Scientist: This site on a DUF4440 domain-containing protein from Phenylobacterium mixes charged arginines with aromatic and aliphatic side chains. How does a binder suit a surface that is partly eager for water and partly greasy? Ours is a 91-residue minibinder.

The target is: MMRTLFLIGLLALGEPALAAAPTRLTEPAVRDFVGRQSKAWNAGDLGRYFALFAPGATFTDQGRAKDGRVVPYGTSTLAEARAQTRRARAKSKVAETTLISRIEIAPDGRSARVVAGEQIVLTTAGRARHLCAERVQTLIATPAGLRSKGQTDTYGPCR

The starting binder is: MTVQELIEVIEKKLGIVLFPFGFADAHNISDYADIIAKLLAIYKDKPLSEEELKEIAKKIEELMKKYGLTIEQITPEDFEEVLEEALKLVD

Computed backbone of the complex, before any changes:
């Protein structure tokens, strides 16, 4: 008569909760995120720059006409925006200065709408152009940190 | 003309400021004509179907090809004339 050996499987106590939801967004966290965006962009570190966007992010470019109408002329996916940027930076240098004008944190603290002014110096073939834009983006809290859902830039004369 | 010059002619004619990175994927006159057709329809606030936009883009391409087979062969002055005629197509 042989006793059957008990196989003792020690299951780890329940897996830790999925990565903790980010804490409530604050204005300092939003300003830090926008600063990281701007630094990566101005350094030409496109890998760091585009990693700050959610996979479904969209990029919309608009122009303000003299009569005040807004003319949207392009919307790109994240992949398209990355490719366009890479090609354009092969021919042009860009530097941007970002000035946040509004931060609107959602009541649940999980998203923020950011309005900023952009002053852009674009240099192509040794010739500089100064452009200005209003940038609107929505930031969301994710398990991996803050991400942007994309941006809408409205270009116009610098004031 | 360069892509920069093409963009500047459009900006001057329409009185708007364009960010040029949206043109980075254009490689031929057909691509530029597609972009221009969409931009003009939006500028004129004219709701056009995809089929209507393709028709207008084809006409813009034909106008451009009167002056050259590539944008490098077309002058800014000739392109301004193309743009004037293209605006009439979206009236």
């Amino acid at each position: 008569m042989m006793r059957t050996l008990f196989l003792i499987g020690l299951l780890a106590l329940g897996e830790p909760a999925l990565a903790a939801a980010p804490t409530r967004l604050t204005e300092p966290a939003v300003r830090d995120f926008v600063g990281r965006q701007s630094k990566a962009w101005n350094a030409g570190d496109l890998g760091r720059y585009f990693a700050l966007f959610a996979p479904g992010a969209t990029f919309t470019d608009q122009g303000r006409a003299k009569d005040g109408r807004v003319v949207p002329y392009g919307t790109s996916t994240l992949a398209e925006a990355r490719a366009q940027t890479r090609r354009a930076r092969a021919k042009s240098k860009v530097a941007e200065t970002t000035l946040i004008s509004r931060i609107e944190i959602a009541p649940d603290g999980r998203s923020a709408r950011v309005v900023a002014g952009e002053q852009i110096v674009l240099t192509t073939a040794g010739r500089a152009r100064h452009l200005c834009a209003e940038r609107v983006q929505t930031l969301i809290a994710t398990p991996a940190g803050l991400r942007s859902k994309g941006q809408t830039d409205t270009y116009g004369p610098c004031r | 003309m360069t892509v920069q010059e093409l963009i500047e002619v459009i900006e001057k004619k329409l009185g708007i400021v364009l960010f040029p990175f949206g043109f980075a994927d254009a490689h031929n006159i057909s691509d530029y004509a597609d972009i221009i057709a969409k931009l003009l329809a939006i500028y004129k606030d004219k709701p056009l179907s995809e089929e209507e936009l393709k028709e207008i883009a084809k006409k813009i391409e034909e106008l451009m090809k009167k002056y050259g087979l590539t944008i490098e062969q077309i002058t800014p002055e000739d392109f301004e004339e193309v743009l004037e005629e293209a605006l009439k197509l979206v009236d």

Colleague: We can compare each design with the current lead, the best so far. All the structures and binding effects here are computed, and none is measured.

Scientist: What does E11I do, in the binder's first helix?

Colleague: Predicted affinity decreases. E11 forms a salt bridge with the target's R129, which an uncharged isoleucine cannot make. That is the likely cost, though this design has no reliable bound structure to confirm it.

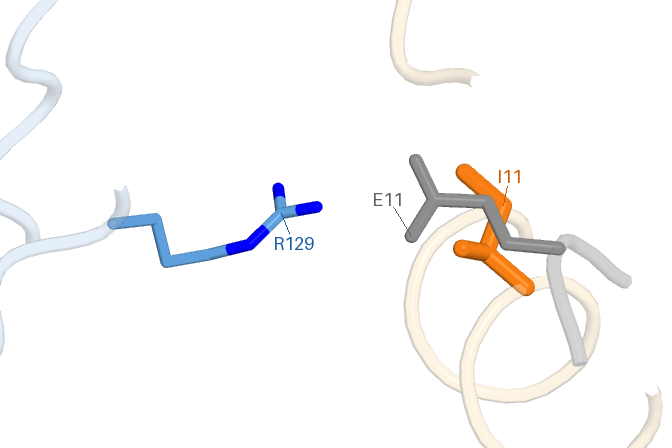
E11I beside target R129, with the old side chain gray, the new one orange and the target blue. The close-ups each come from a single predicted structure, whose polar contacts are dashed; the text goes by what most predictions agree on, which may be fewer bonds.

Scientist: And L18A, in the loop after that helix?

Colleague: It brings a large decrease in predicted affinity. L18 rests against the target's Y73, and alanine's methyl group is probably too short to cover that ring. How the altered binder would sit is uncertain.

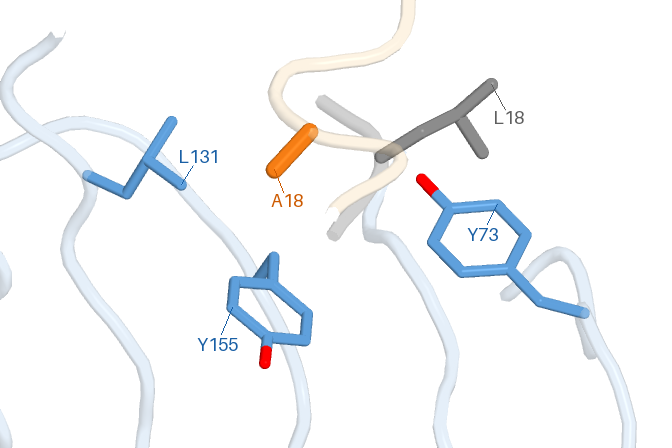
L18A with target Y73, L131 and Y155.

Scientist: What about I42A, in the third helix?

Colleague: Predicted affinity increases greatly, and this becomes the current lead. I42 presses against the target's V71 and P72, whereas alanine only grazes that strand. A backbone hydrogen bond between binder G15 and target K66 also disappears. Lost contacts hardly explain a gain, but isoleucine may have been crowding the strand.

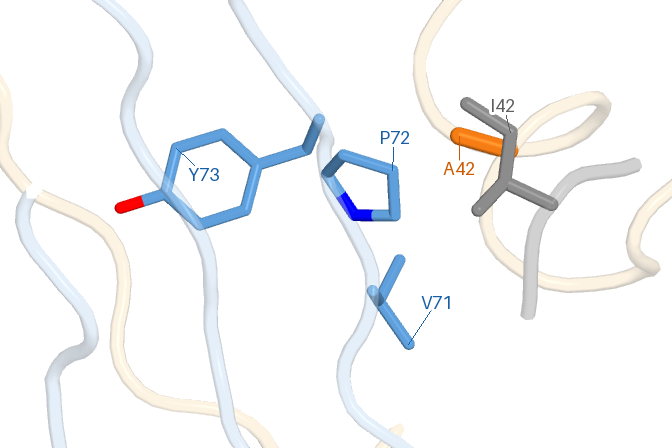
I42A with target V71, P72 and Y73.

Scientist: With A42 in place, how does V90I fare in the fifth helix?

Colleague: Predicted affinity is essentially unchanged. Neither side chain has a lasting contact with the target, so the extra carbon presumably has nothing to act on. Valine stays.

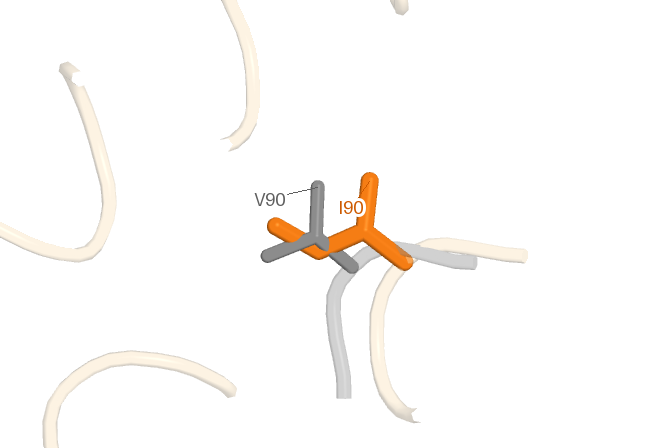
V90I, with no target residue near enough to draw.

Scientist: And I35K, back in the third helix?

Colleague: This replacement increases predicted affinity and joins I42A in the current lead. Isoleucine has no steady partner on the target, and lysine just brushes Q84. Nearby, the target's R87 gains packing from binder H27 but loses its salt bridge with binder D25. A local rearrangement may be responsible, although these contacts give no clear explanation.

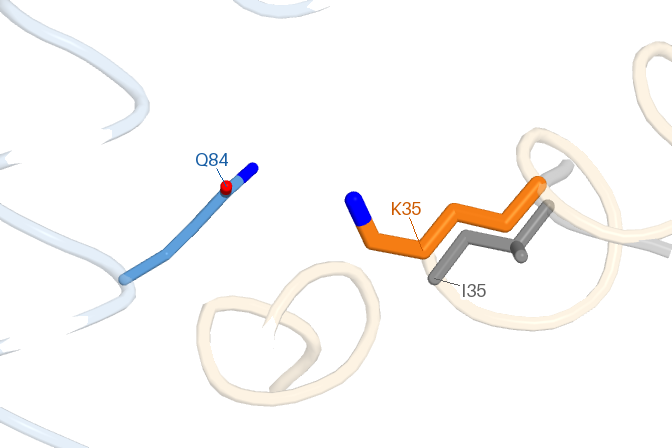
I35K with target Q84.

Scientist: What happens with F19P, in the loop before the second helix?

Colleague: Predicted affinity holds about level, so F19 stays. Phenylalanine lies against the target's L131 and Y155, and its backbone hydrogen bonds to Y73. Proline instead touches target D61, Y73 and Y155, with a backbone bond to R129. Other packing shifts too: binder V17 gains target L131, while binder P20 loses target L122. The gains and losses may cancel.

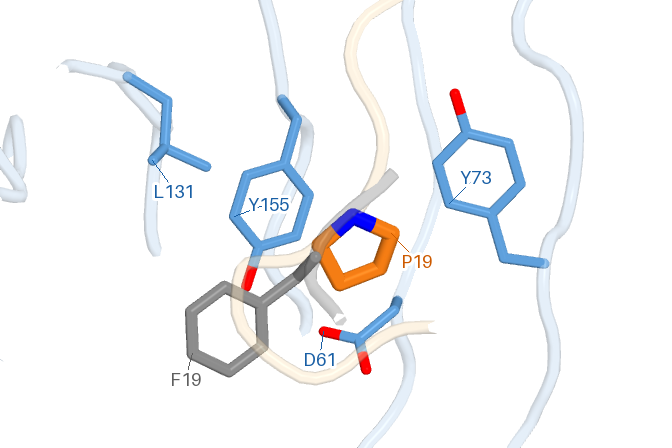
F19P with target D61, Y73, L131 and Y155.

Scientist: And F19R at the same position?

Colleague: Predicted affinity decreases sharply. Arginine keeps the contacts with target Y73 and Y155 and even adds a salt bridge to D61, but it loses L131. Proline gives up that contact too, so charge is the likelier problem. The salt bridge may not repay the cost of drawing arginine out of water onto an arginine-rich surface.

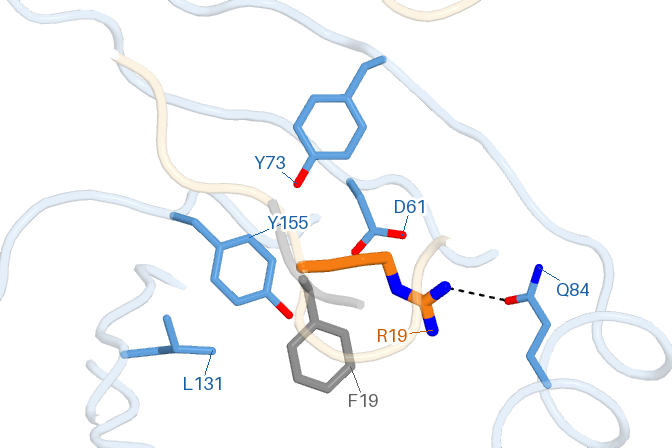
F19R with target D61, Y73, Q84, L131 and Y155.

Scientist: How about A24S, in the second helix?

Colleague: There is no appreciable change in predicted affinity, and alanine is retained. It nestles against the target's Q84, R87 and A88. Serine still touches the latter two and hydrogen bonds to the backbone of Q84, while binder H27 loses target R87. The new bond may only replace one that the hydroxyl had with water.

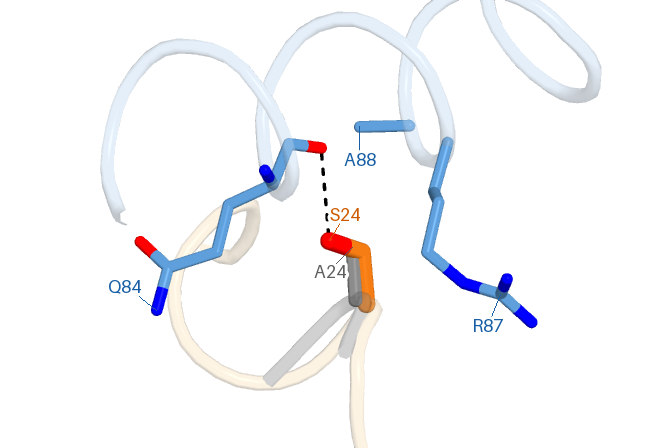
A24S with target Q84, R87 and A88.

Scientist: What does Y43Q do in the third helix?

Colleague: It strongly decreases predicted affinity. Y43 leans on the target's V71, and its backbone hydrogen bonds to R69. Glutamine still reaches V71, but the bond is gone. A flexible polar chain may be a poor substitute for a broad ring in seating this helix.

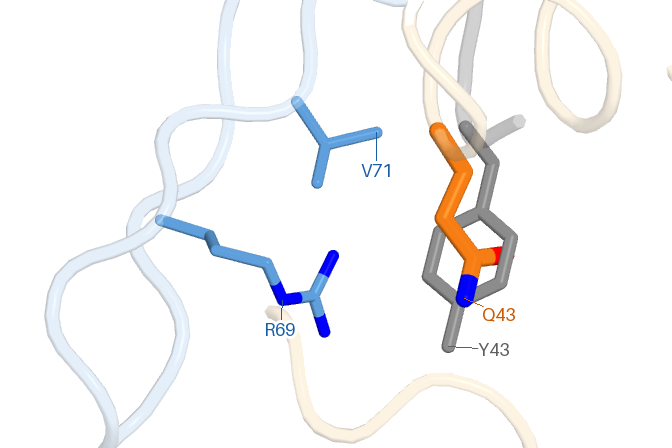
Y43Q with target R69 and V71.

Scientist: And F21V, in the second helix?

Colleague: Here predicted affinity decreases. F21 occupies a pocket formed by the target's W41, T85, A88, R89, V94 and L122. Valine reaches only Q84 and A88 on the target, probably leaving much of the pocket's nonpolar surface uncovered.

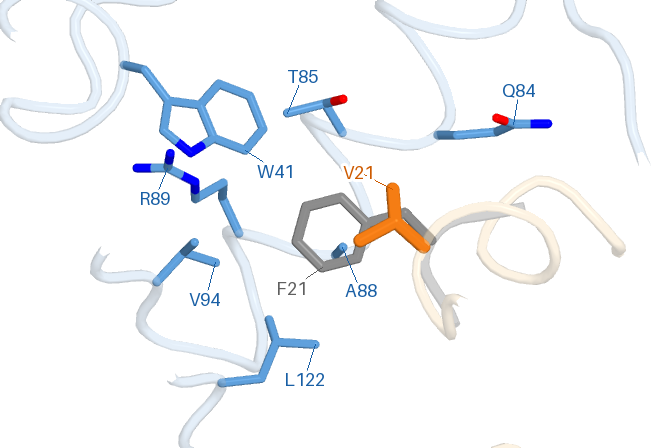
F21V with target W41, Q84, T85, A88, R89, V94 and L122.

Scientist: Returning to the first helix, what about E11D?

Colleague: The design shows a decrease in predicted affinity. Aspartate preserves the salt bridge with target R129, but it is one carbon shorter, and the surroundings adjust. Binder I7 and L18 gain contacts with that arginine, while binder V17 loses its backbone bond to target Y73 and binder H27 leaves target R87. Maintaining the bridge at shorter reach may compromise the fit elsewhere.

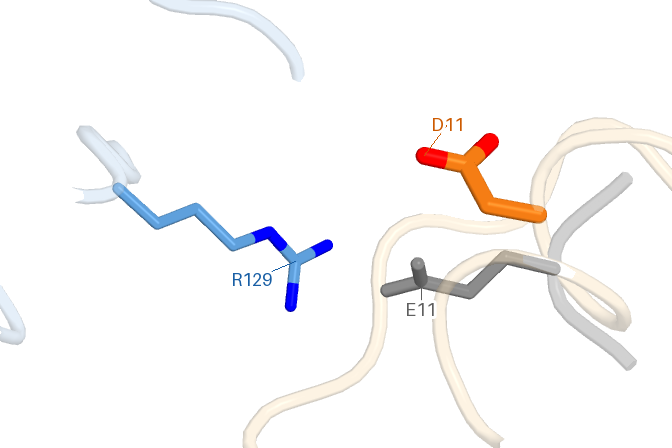
E11D with target R129.

Scientist: And E11Y?

Colleague: Predicted affinity decreases by a wide margin. No dependable bound arrangement emerges, so the explanation rests on chemistry. Tyrosine removes the negative charge that pairs with the target's R129, and its ring may be hard to accommodate.

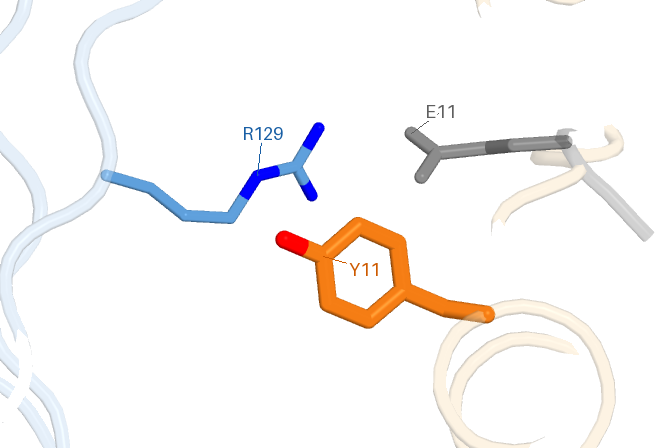
E11Y laid onto the earlier design's pose, with target R129.

Scientist: How does V17D fare, in the loop after the first helix?

Colleague: Predicted affinity stays much the same, and the current lead keeps valine. Both residues make a backbone hydrogen bond to the target's Y73. Side-chain packing moves from target Y155 to L131, which binder F19 stops touching. This position may matter more for its backbone than for its side chain.

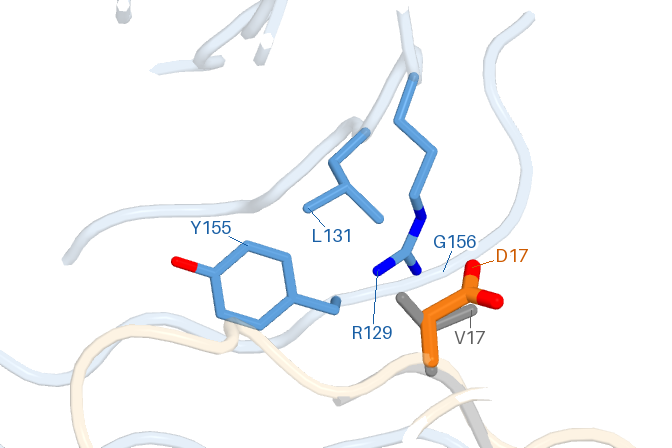
V17D with target R129, L131, Y155 and G156.

Scientist: And I16Q, next door?

Colleague: A large decrease in predicted affinity follows. Isoleucine covers the target's G63 and A65, small residues that let a hydrophobic side chain lie close to the strand. Glutamine keeps only G63, and binder V17 loses its backbone bond to target Y73. A polar amide seems to suit this patch poorly and may unsettle the loop.

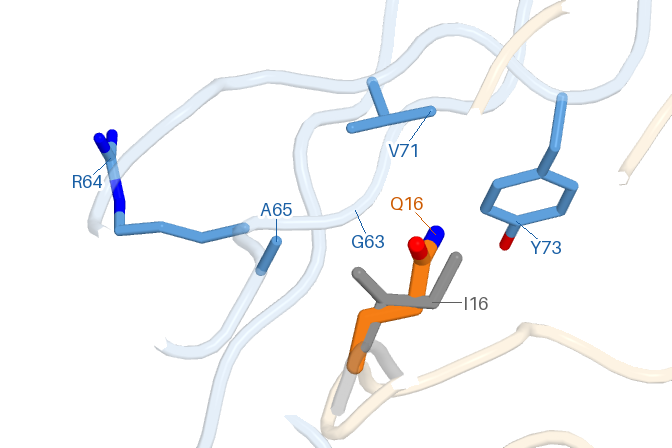
I16Q with target G63, R64, A65, V71 and Y73.

Scientist: What does A42W do in the third helix?

Colleague: It decreases predicted affinity substantially. Where alanine skims the target strand, tryptophan presses on P72. Binder V17 gains a contact with target G156 but loses its bond to Y73. Together with the isoleucine result, this suggests that bulk here keeps the binder from settling properly.

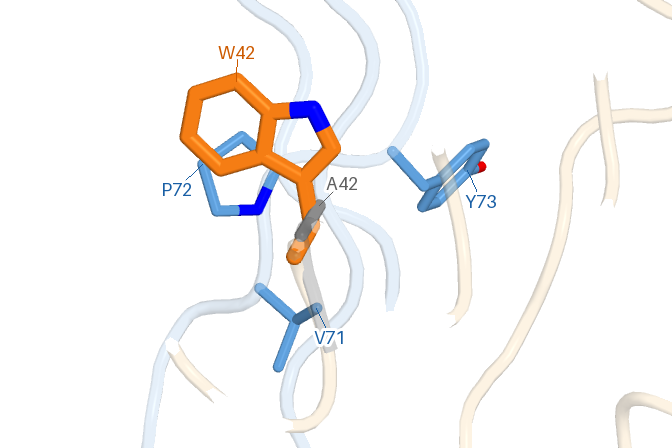
A42W with target V71, P72 and Y73.

Scientist: And F21L, in the second helix?

Colleague: Predicted affinity decreases steeply. Of the target pocket around phenylalanine, leucine touches only A88, and binder A24 and H27 both lose target R87. Being hydrophobic is apparently insufficient without the ring's flat shape and reach. The contacts do not settle why leucine fares worse than the smaller valine.

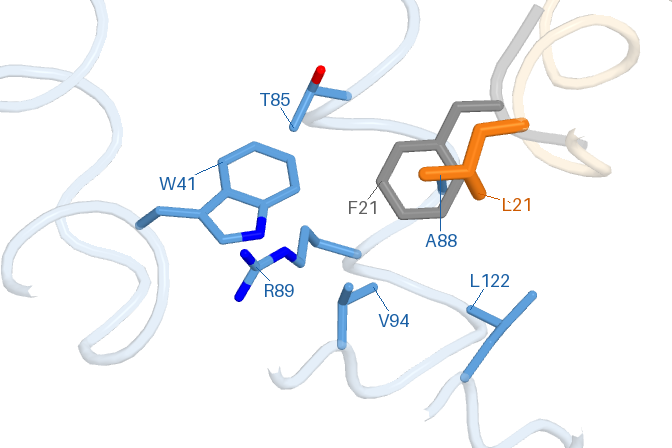
F21L with target W41, T85, A88, R89, V94 and L122.

Scientist: How about Y43H, in the third helix?

Colleague: Predicted affinity decreases, though less than with glutamine. Histidine retains the backbone bond to target R69 but loses the packing against V71. Each replacement thus keeps a different part of what tyrosine does, which suggests that both parts contribute.

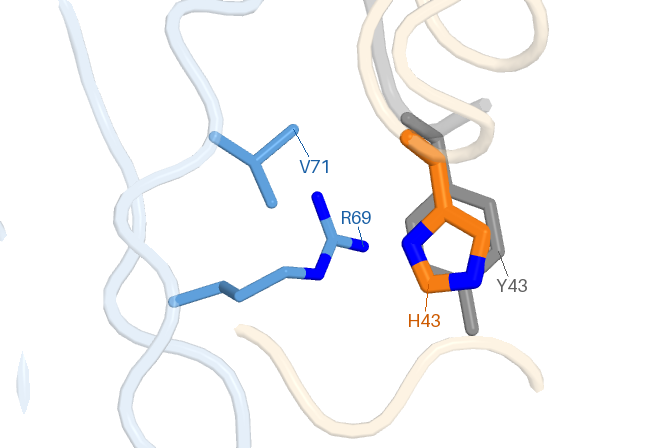
Y43H with target R69 and V71.

Scientist: And E11K, in the first helix?

Colleague: The decrease in predicted affinity is large. Lysine puts a positive charge where glutamate pairs with the target's R129, so attraction plausibly turns into repulsion. The modelled placement is too uncertain to describe new contacts.

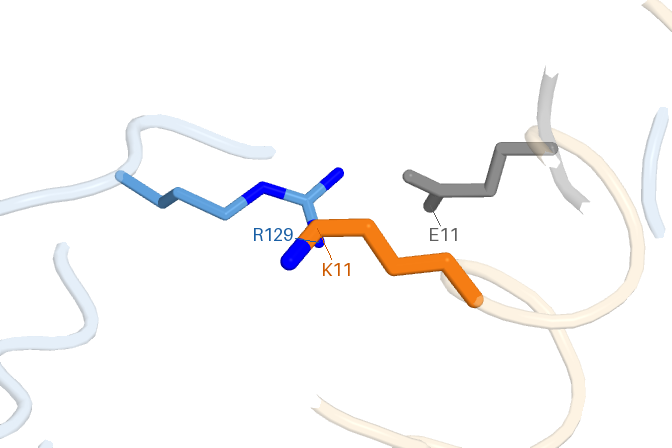
E11K laid onto the earlier design's pose, with target R129.

Scientist: Which design ranks highest overall?

Colleague: The one carrying I42A/I35K, with a confidently modelled interface and predicted affinity far above that of the start.

Its sequence is: MTVQELIEVIEKKLGIVLFPFGFADAHNISDYADKIAKLLAAYKDKPLSEEELKEIAKKIEELMKKYGLTIEQITPEDFEEVLEEALKLVD

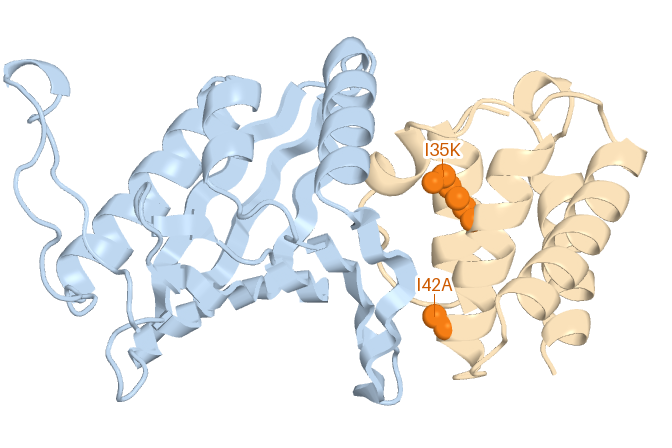
The whole final complex, with the target pale blue, the binder pale orange and the side chains of I42A/I35K as orange spheres.

Scientist: So what does this target want from a binder?

Colleague: The predictions favor closely fitted nonpolar side chains alongside acids that meet the target's arginines. Binder position 21 prefers phenylalanine over valine or leucine in the pocket by target W41. In the binder's loop, I16 covers target G63 and A65, L18 covers Y73, and the backbones of binder residues 17 and 19 bond to that same tyrosine. Position 17 tolerates aspartate, and position 19 accepts phenylalanine or proline. Binder position 11 favors glutamate, apparently for both charge and reach toward target R129. Binder E8 also pairs with target R127, though no design tests it.

On the binder's third helix, the predictions favor tyrosine at 43, a small residue at 42 and, for less clear reasons, lysine at 35. They argue against positive charge at 11 or 19, a polar amide at 16, trimming 18 to alanine, and bulk at 42, even when that bulk adds contact with the target.